The target is Leucine-rich repeat-containing protein 57 from Aphidinae.

Target sequence: MGNTASLKNHVETSRKTGVLNLSDSHLKQYPDSIDVLHSSLRNLELSKNKLKVLPKSIGQFKELKILNVSNNSLENLPEEINCLSKIETLQVNCNLLKSLPPMNNLIFLKRASFGDDQLSIFPEFLCELKHLEALDISKNNITQLPELIKQSKLVELNLNQNQIRKLPSALAQCPRLKTLRVEENCLELDDIPKELLTSSKVSLLCVEGNLFDMKSLLALEEYSIYMTRYTEVKKKMF

Starting minibinder sequence: SLKELIEEVREAQMEVNKEERSELRAALRELQQAINRNGGNRDSPEVQRAMAALEELVEELRARVAARRRAAQ

Co-folded model of the target and the binder:
């Protein structure tokens, strides 16, 4: 009666719903039996297990829109992740990733999260994804952002709890960036470009817990320009 | 200096395991909080203590890494 019978039931139900939820299911290995769902599965939830590897066959879920493998022990993602051409949401938080494979073919990706991994280099290829609006890459070891960031379509970028020591002026050129979270990084006041305050679209800038006193930031003339954007956005919402 | 200490933390984080990374983050958070509580005054005793604690942790973690490398040989 063990987990094999329960897994068979989940797979059978998933044929009808398009959703397979195997979260917190004590998996040490990817269950190959779910591969029968390649043509129909839209949502695969594998979070809170002990997976160390995703197989190449993960790329055969051609209809997949949501993949969650957060809270596992993944050290890598297979290159075949780039075959998930319909994916809209990818959650890979709380793993052991030191790098990401190219994901340029994930053209419908809207939300990605790699929080609490071991990334040291910002995954620059994400800046080219035209539909990527929300990126959480908090709790990594990132120290800088690429100039290519100005091409990204991100609306929300969460870099909290990294080791960023300078924000590039290219962030001010991001066409859609509204929310920028860089709390608990390693910024000094001069590491925040004046253009981010005066001439960007950012209306929520979260920089607490860096290496400067917040009152010093609030005293800048450039900060009052940003506060006008923050206030105007809040007024439109109410 | 604070710049040199932050670079030492960065270097250590590339060599330590996940639990040790968490220790470093916690110590860095304490320093960040001390700086903010003291209005950015890096000469304050609280900030100086937090810097010293972080520096000591970096030294300890480097020793742990070196010991693990010896044991693996």
């Amino acid at each position: 009666m063990g987990n094999t019978a329960s897994l068979k039931n989940h797979v059978e139900t998933s044929r009808k719903t398009g959703v397979l939820n195997l979260s917190d299911s004590h998996l040490k290995q990817y269950p190959d039996s779910i591969d029968v769902l390649h043509s129909s599965l839209r949502n695969l939830e594998l979070s809170k297990n002990k997976l160390k590897v995703l197989p190449k066959s993960i790329g055969q879920f051609k209809e997949l829109k949501i993949l969650n493998v957060s809270n596992n022990s993944l050290e890598n993602l297979p290159e075949e992740i780039n075959c998930l051409s319909k994916i809209e949401t990818l959650q890979v938080n709380c793993n052991l990733l030191k790098s990401l494979p190219p994901m340029n073919n994930l053209i419908f990706l809207k939300r990605a999260s790699f929080g609490d991994d071991q990334l040291s280099i910002f995954p620059e290829f994400l800046c080219e994804l035209k539909h990527l609006e929300a990126l959480d890459i908090s709790k990594n070891n990132i120290t800088q952002l690429p100039e290519l960031i100005k091409q990204s379509k991100l609306v929300e970028l969460n870099l909290n709890q990294n080791q960023i020591r300078k924000l590039p002026s290219a962030l001010a050129q991001c066409p859609r960036l509204k929310t920028l979270r860089v709390e608990e990084n390693c910024l000094e006041l001069d590491d925040i470009p004046k253009e981010l305050l005066t001439s960007s679209k950012v209306s929520l800038l979260c920089v607490e817990g860096n290496l400067f006193d917040m009152k010093s930031l609030l005293a800048l003339e450039e900060y009052s320009i940003y506060m006008t954007r923050y206030t105007e956005v809040k007024k439109k919402m109410f | 200096s604070l710049k040199e200490l932050i670079e030492e933390v960065r270097e250590a984080q590339m060599e330590v395991n996940k639990e040790e990374r968490s220790e470093l983050r916690a110590a860095l958070r304490e320093l960040q909080q001390a700086i903010n509580r003291n209005g950015g005054n890096r000469d304050s005793p609280e900030v100086q203590r937090a810097m010293a604690a972080l520096e000591e942790l970096v030294e300890e973690l480097r020793a742990r890494v070196a010991a693990r490398r010896r044991a693996a040989q």

Every structure and outcome described here came from computational prediction, and none was measured.

## Trial 1: Arg25

The edit p.Arg25Leu, in the binder's second helix, made the modelled interaction weaker. Arginine had hydrogen-bonded to the backbone of target Lys139 and Asn140 and rested against Lys139, whereas leucine only grazed target Gln163. Binder Asn36 also lost its hydrogen bond to the backbone of target Asn210. Leucine's shorter side chain cannot donate hydrogen bonds, which probably explained the loss. The starting design remained the current lead.

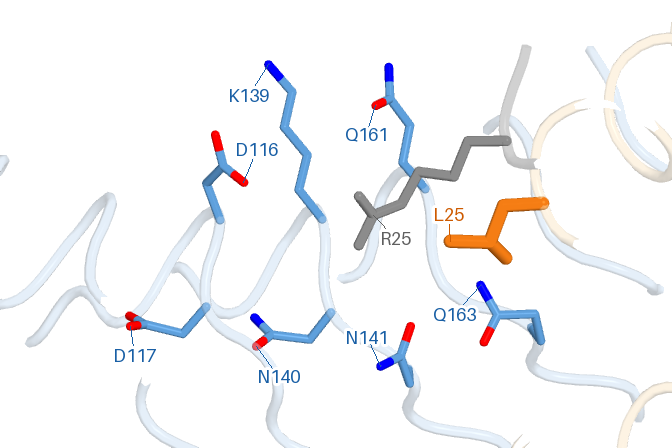
The p.Arg25Leu edit near target Lys139, Asn140 and Gln163, with the old side chain gray, the new one orange and target residues blue. The close-ups each come from a single predicted structure, whose polar contacts are dashed; only those that persist from model to model count as bonds in the text.

## Trial 2: Glu7

With p.Glu7Gln in the first helix, the binder was predicted to bind more weakly. Glutamate had formed a salt bridge with target Arg165, and the variant could not be positioned reliably. Glutamine is nearly the same shape but neutral, suggesting that the negative charge mattered. Glu7 was kept.

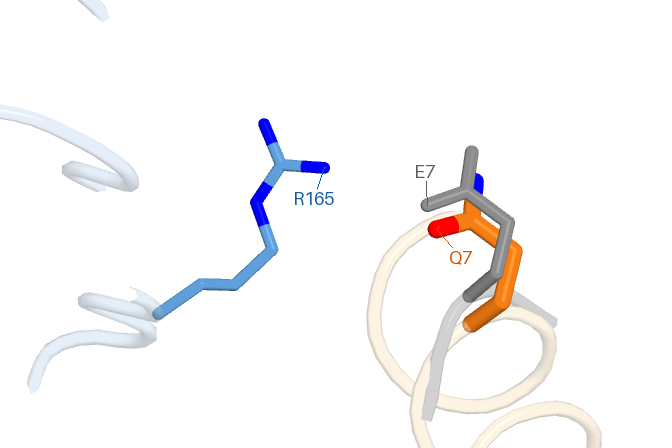
The p.Glu7Gln edit beside target Arg165.

## Trial 3: Arg21

The second-helix edit p.Arg21Lys left predicted binding essentially unchanged. Arginine had hydrogen-bonded to the backbone of target Asp117 and lain against Gln118; lysine leaned on target Asn141 instead. Another long, positive side chain apparently sufficed. The bond from binder Asn36 to target Asn210 disappeared here too, so it seemed dispensable. The edit was not adopted.

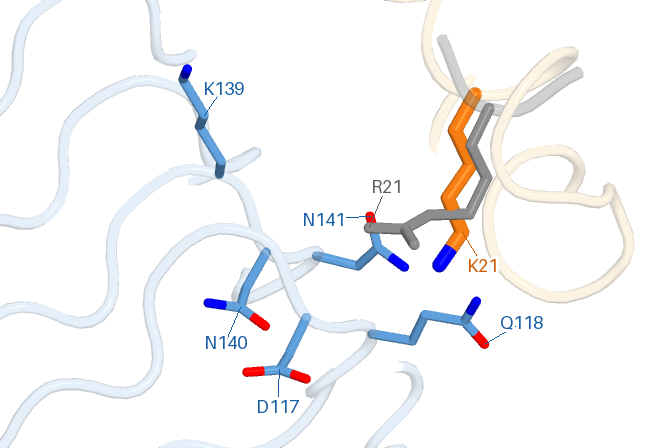
The p.Arg21Lys edit with target Asp117, Gln118 and Asn141.

## Trial 4: Leu28

The modelled interaction weakened with p.Leu28Ile, also in the second helix. Leucine had only brushed target Cys186, and the variant had no dependable placement, so the contacts did not explain the result. Isoleucine branches closer to the backbone and may have fitted the helix less well. Leu28 stayed.

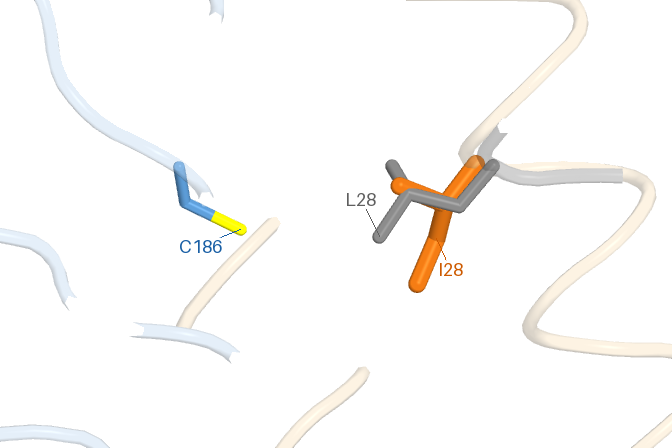
The p.Leu28Ile edit near target Cys186.

## Trial 5: Asn36

Introducing p.Asn36Gln near the end of the second helix made no appreciable difference to predicted binding. Asparagine's hydrogen bond to the backbone of target Asn210 gave way to glancing contacts with target Phe212, Asp213 and Met214. Again, that bond appeared to contribute little. The current lead was unchanged.

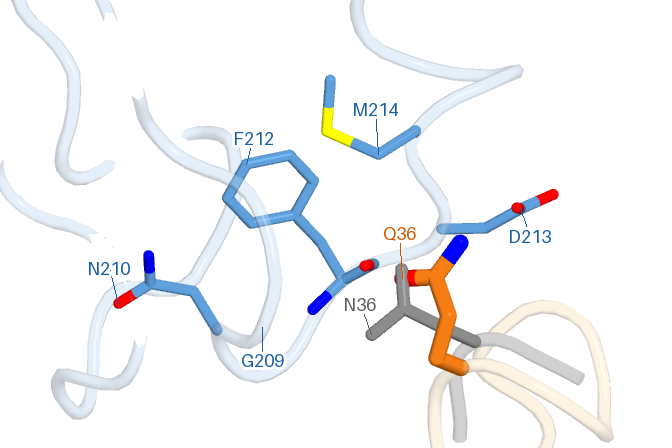
The p.Asn36Gln edit alongside target Asn210, Phe212, Asp213 and Met214.

## Trial 6: Arg25

The p.Arg25Ala variant was predicted to bind far more weakly, and its position on the target was uncertain. Alanine's methyl group has neither the reach nor the hydrogen-bond donors that arginine had brought to the backbone of target Lys139 and Asn140. This supported the idea that Arg25 anchored the second helix, and it was retained.

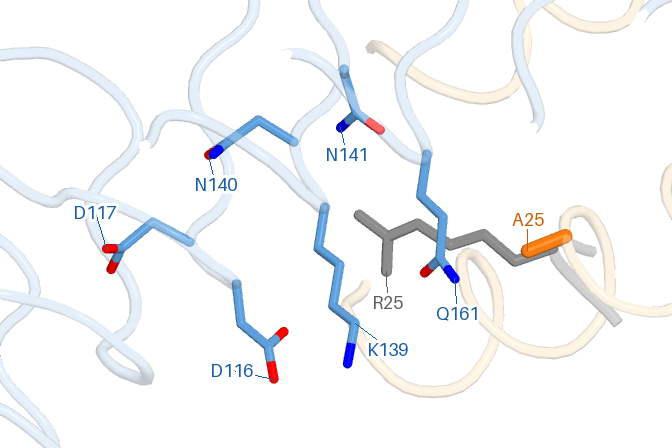
The p.Arg25Ala edit with target Lys139 and Asn140.

## Trial 7: Arg10

After p.Arg10Asn in the first helix, the modelled interaction became much stronger. Both residues sat against target Thr143, and the only contact gained was between binder Ile6 and target Arg165. So small a change did not fully explain the gain. Removing a bulky positive side chain near Arg165 may have eased crowding or repulsion and let the helix settle. This variant became the current lead.

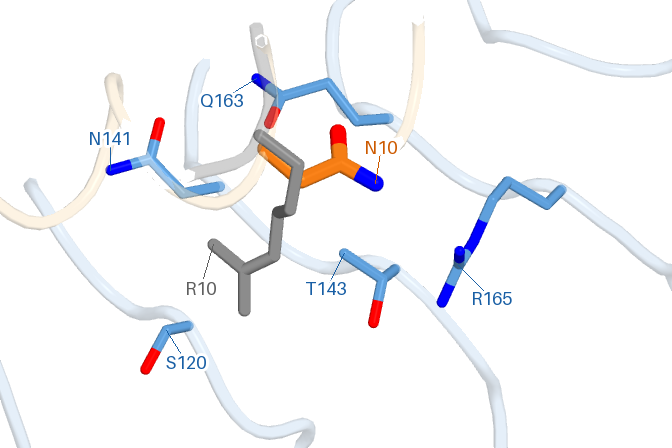
The p.Arg10Asn edit near target Thr143, Gln163 and Arg165.

## Trial 8: Leu2

Predicted binding held steady with p.Leu2Met, at the start of the first helix. Leucine and methionine each nestled against target Leu211, which suggested that either nonpolar side chain could cover it. The edit was not carried forward.

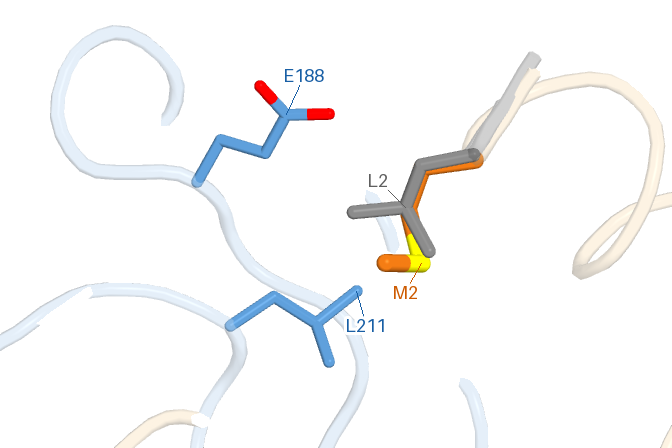
The p.Leu2Met edit with target Glu188 and Leu211.

## Trial 9: Gly40

In the loop after the second helix, p.Gly40Phe made the modelled interaction much weaker. Glycine had just skimmed target Asp213, and the variant yielded no trustworthy binding geometry. Glycine takes little room and permits backbone angles that other residues resist, so phenylalanine may have crowded the target or distorted the loop. The current lead kept Gly40.

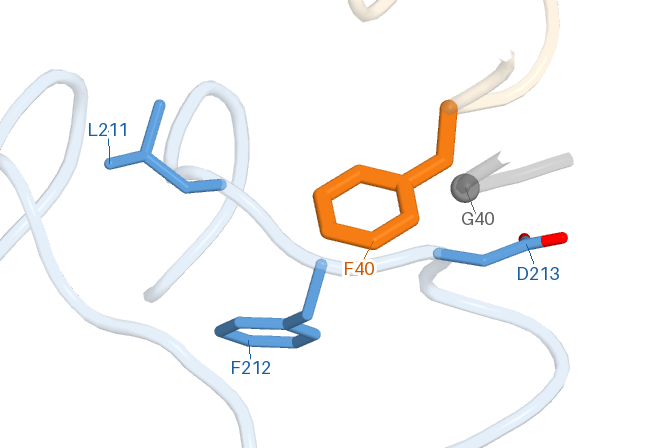
The p.Gly40Phe edit beside target Leu211, Phe212 and Asp213.

## Trial 10: Arg42

Weaker binding was predicted for p.Arg42Gly, in the same loop. Arginine had made a salt bridge with target Glu188 and a hydrogen bond to the backbone of target Leu211, while glycine held no consistent contact. Losing both polar links was the likely cause, though a floppier loop could have contributed. The edit was discarded.

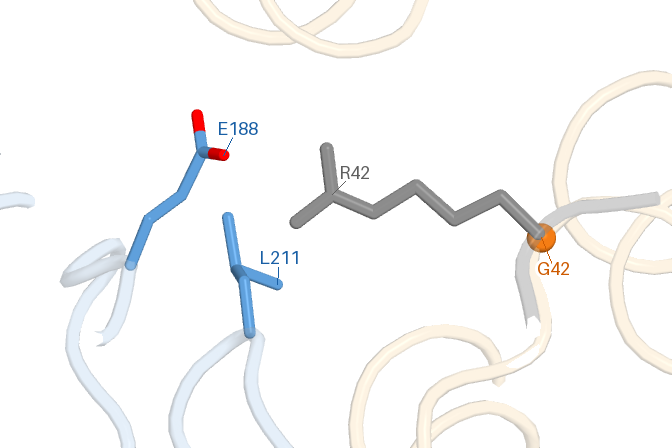
The p.Arg42Gly edit with target Glu188 and Leu211.

## Trial 11: Met14

The first-helix edit p.Met14Leu had no clear effect on the modelled interaction. Both side chains made only faint contact with target Ser120, so exchanging one nonpolar residue for another probably had little to disturb. Met14 remained.

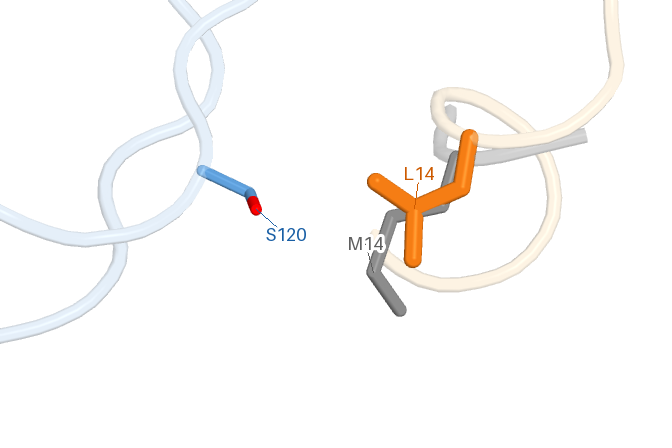
The p.Met14Leu edit near target Ser120.

## Trial 12: Asn36

With p.Asn36Asp, the design was predicted to bind more tightly. In the current lead, asparagine had merely grazed target Phe212, Asp213 and Met214; aspartate hydrogen-bonded to the Met214 backbone. Binder Gln32 also gained contact with target Asn210, while binder Arg21 lost a hydrogen bond to target Asn141.

A carboxylate is a good acceptor for a backbone NH group, which may explain why aspartate helped where neutral glutamine had not. The variant, carrying Asn10 and Asp36, became the current lead.

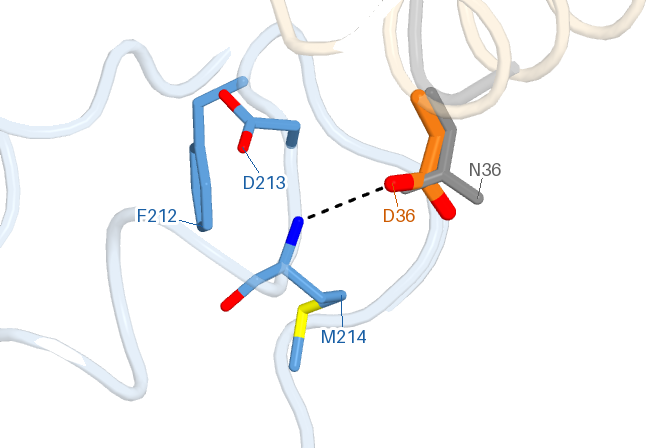
The p.Asn36Asp edit with target Phe212, Asp213 and Met214.

## Trial 13: Ile35

The second-helix edit p.Ile35Phe weakened the modelled interaction. Isoleucine had fitted against target Leu211 and Phe212, but phenylalanine kept only Leu211. Nearby, binder Leu28 and Leu31 gained contacts with target Cys186 and Leu211, respectively. Farther away, binder Asn10 and Gln13 both lost contact with target Gln163, and Gln13 lost its backbone hydrogen bond to target Asn141.

The larger ring may have tilted the binder, adding local packing at the first helix's expense. Ile35 was kept.

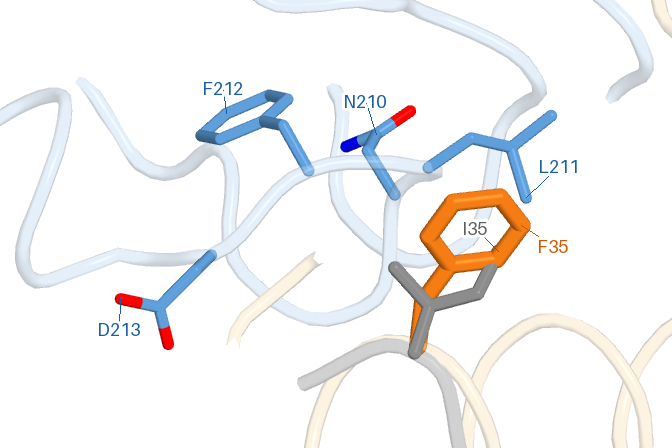
The p.Ile35Phe edit near target Leu211 and Phe212.

## Trial 14: Arg25

Predicted binding became far weaker with p.Arg25Asn. In the current lead, arginine had lain against target Lys139 and hydrogen-bonded to the backbone of Asn140 and Gln161. Asparagine made no lasting contact, and two other hydrogen bonds vanished: binder Gln13 to target Asn141, and binder Arg21 to target Lys139. Polarity alone apparently could not replace arginine's length and charge, so the edit was dropped.

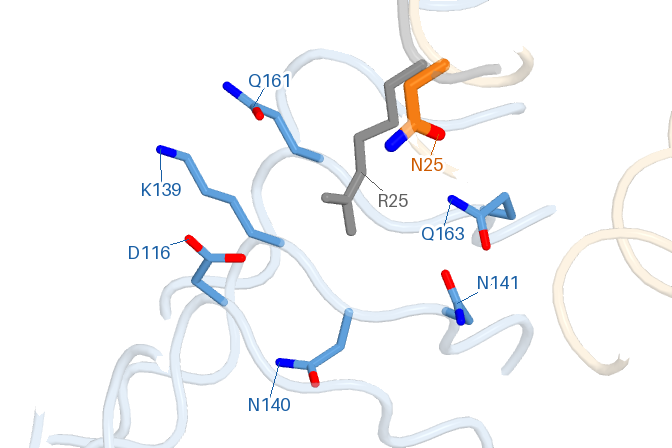
The p.Arg25Asn edit with target Lys139, Asn140, Asn141 and Gln161.

## Trial 15: Ile6

The p.Ile6Val variant, altered in the first helix, was predicted to bind about as tightly as the current lead. Isoleucine had touched target Arg165, Cys186 and Leu211; valine, one carbon smaller, kept the first two. The lost contact seemed to matter little, perhaps because other binder residues covered Leu211. The current lead retained Ile6.

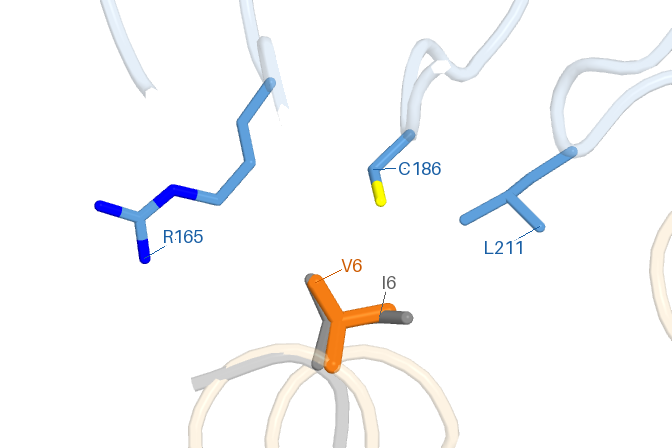
The p.Ile6Val edit with target Arg165, Cys186 and Leu211.

## Trial 16: Gln13

The modelled interaction grew stronger with p.Gln13Met in the first helix. Both residues rested on target Gln163 and hydrogen-bonded to target Asn141 through their own backbone, so that bond needed no polar side chain. Binder Lys18 gained a contact with target Leu96. Methionine may have packed better against Gln163 without burying an amide, although the largely unchanged contacts left the reason open. This variant became the current lead.

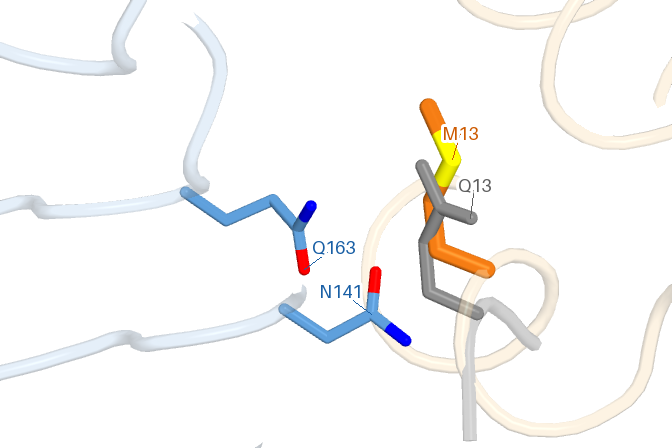
The p.Gln13Met edit beside target Asn141 and Gln163.

## Trial 17: Arg25

The p.Arg25Glu variant was predicted to bind much more weakly and could not be placed with confidence. Arginine had hydrogen-bonded to the backbone of target Asn140, Gln161 and Asn162, also lying against the latter two. Backbone carbonyl oxygens need donors, and negatively charged glutamate offers none. As with the other replacements here, the loss of a long, positive donor was the likeliest cause. Arg25 stayed.

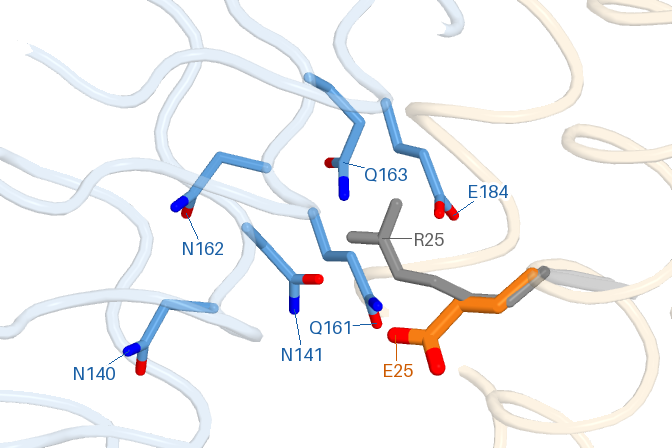
The p.Arg25Glu variant laid onto the earlier design's pose, with target Asn140, Gln161, Asn162 and Glu184.

## What the target wants

The best design combined p.Arg10Asn, p.Asn36Asp and p.Gln13Met. It was predicted to bind far more tightly than the starting design, with a confidently modelled interface.

Final sequence: SLKELIEEVNEAMMEVNKEERSELRAALRELQQAIDRNGGNRDSPEVQRAMAALEELVEELRARVAARRRAAQ

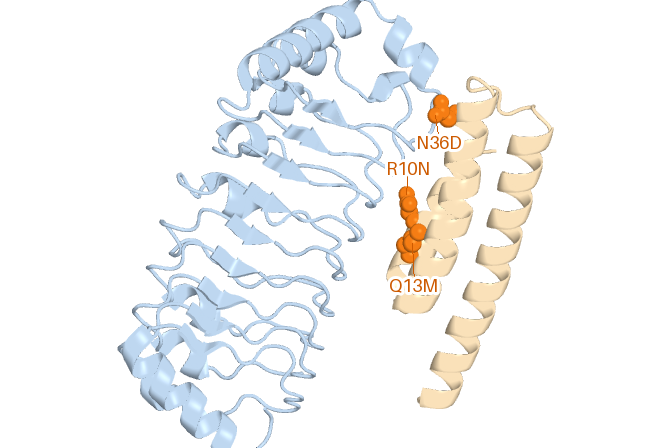
The whole final complex, with the target pale blue, the binder pale orange and side chains that differ from the start as orange spheres.

The predictions favor a binder that offers long, positive side chains to the target's loops. Binder Arg25 had the strongest support, bonding to the backbone of target Asn140, Gln161 and Asn162. Binder position 21 accepted arginine or lysine when tested. In the final model, binder Lys18 and Arg21 paired with target Asp116, binder Arg29 paired with target Glu184, and binder Gln32 bonded to the backbone of target Asn185 and Gly209, though positions 18, 29 and 32 were never edited.

Near target Gln163, the predictions favor a small, neutral asparagine at binder position 10 and methionine at 13. Around target Cys186, Leu211 and Phe212, they favor aliphatic binder residues: leucine or methionine at 2, isoleucine or valine at 6, leucine at 28 and isoleucine at 35. Binder position 36 did best with aspartate, which could accept a hydrogen bond from the backbone of target Met214.

The predictions argue against replacing binder Arg25 with shorter, nonpolar or acidic residues, removing the charge from binder Glu7 or Arg42, and placing a bulky aromatic ring at binder position 35 or 40.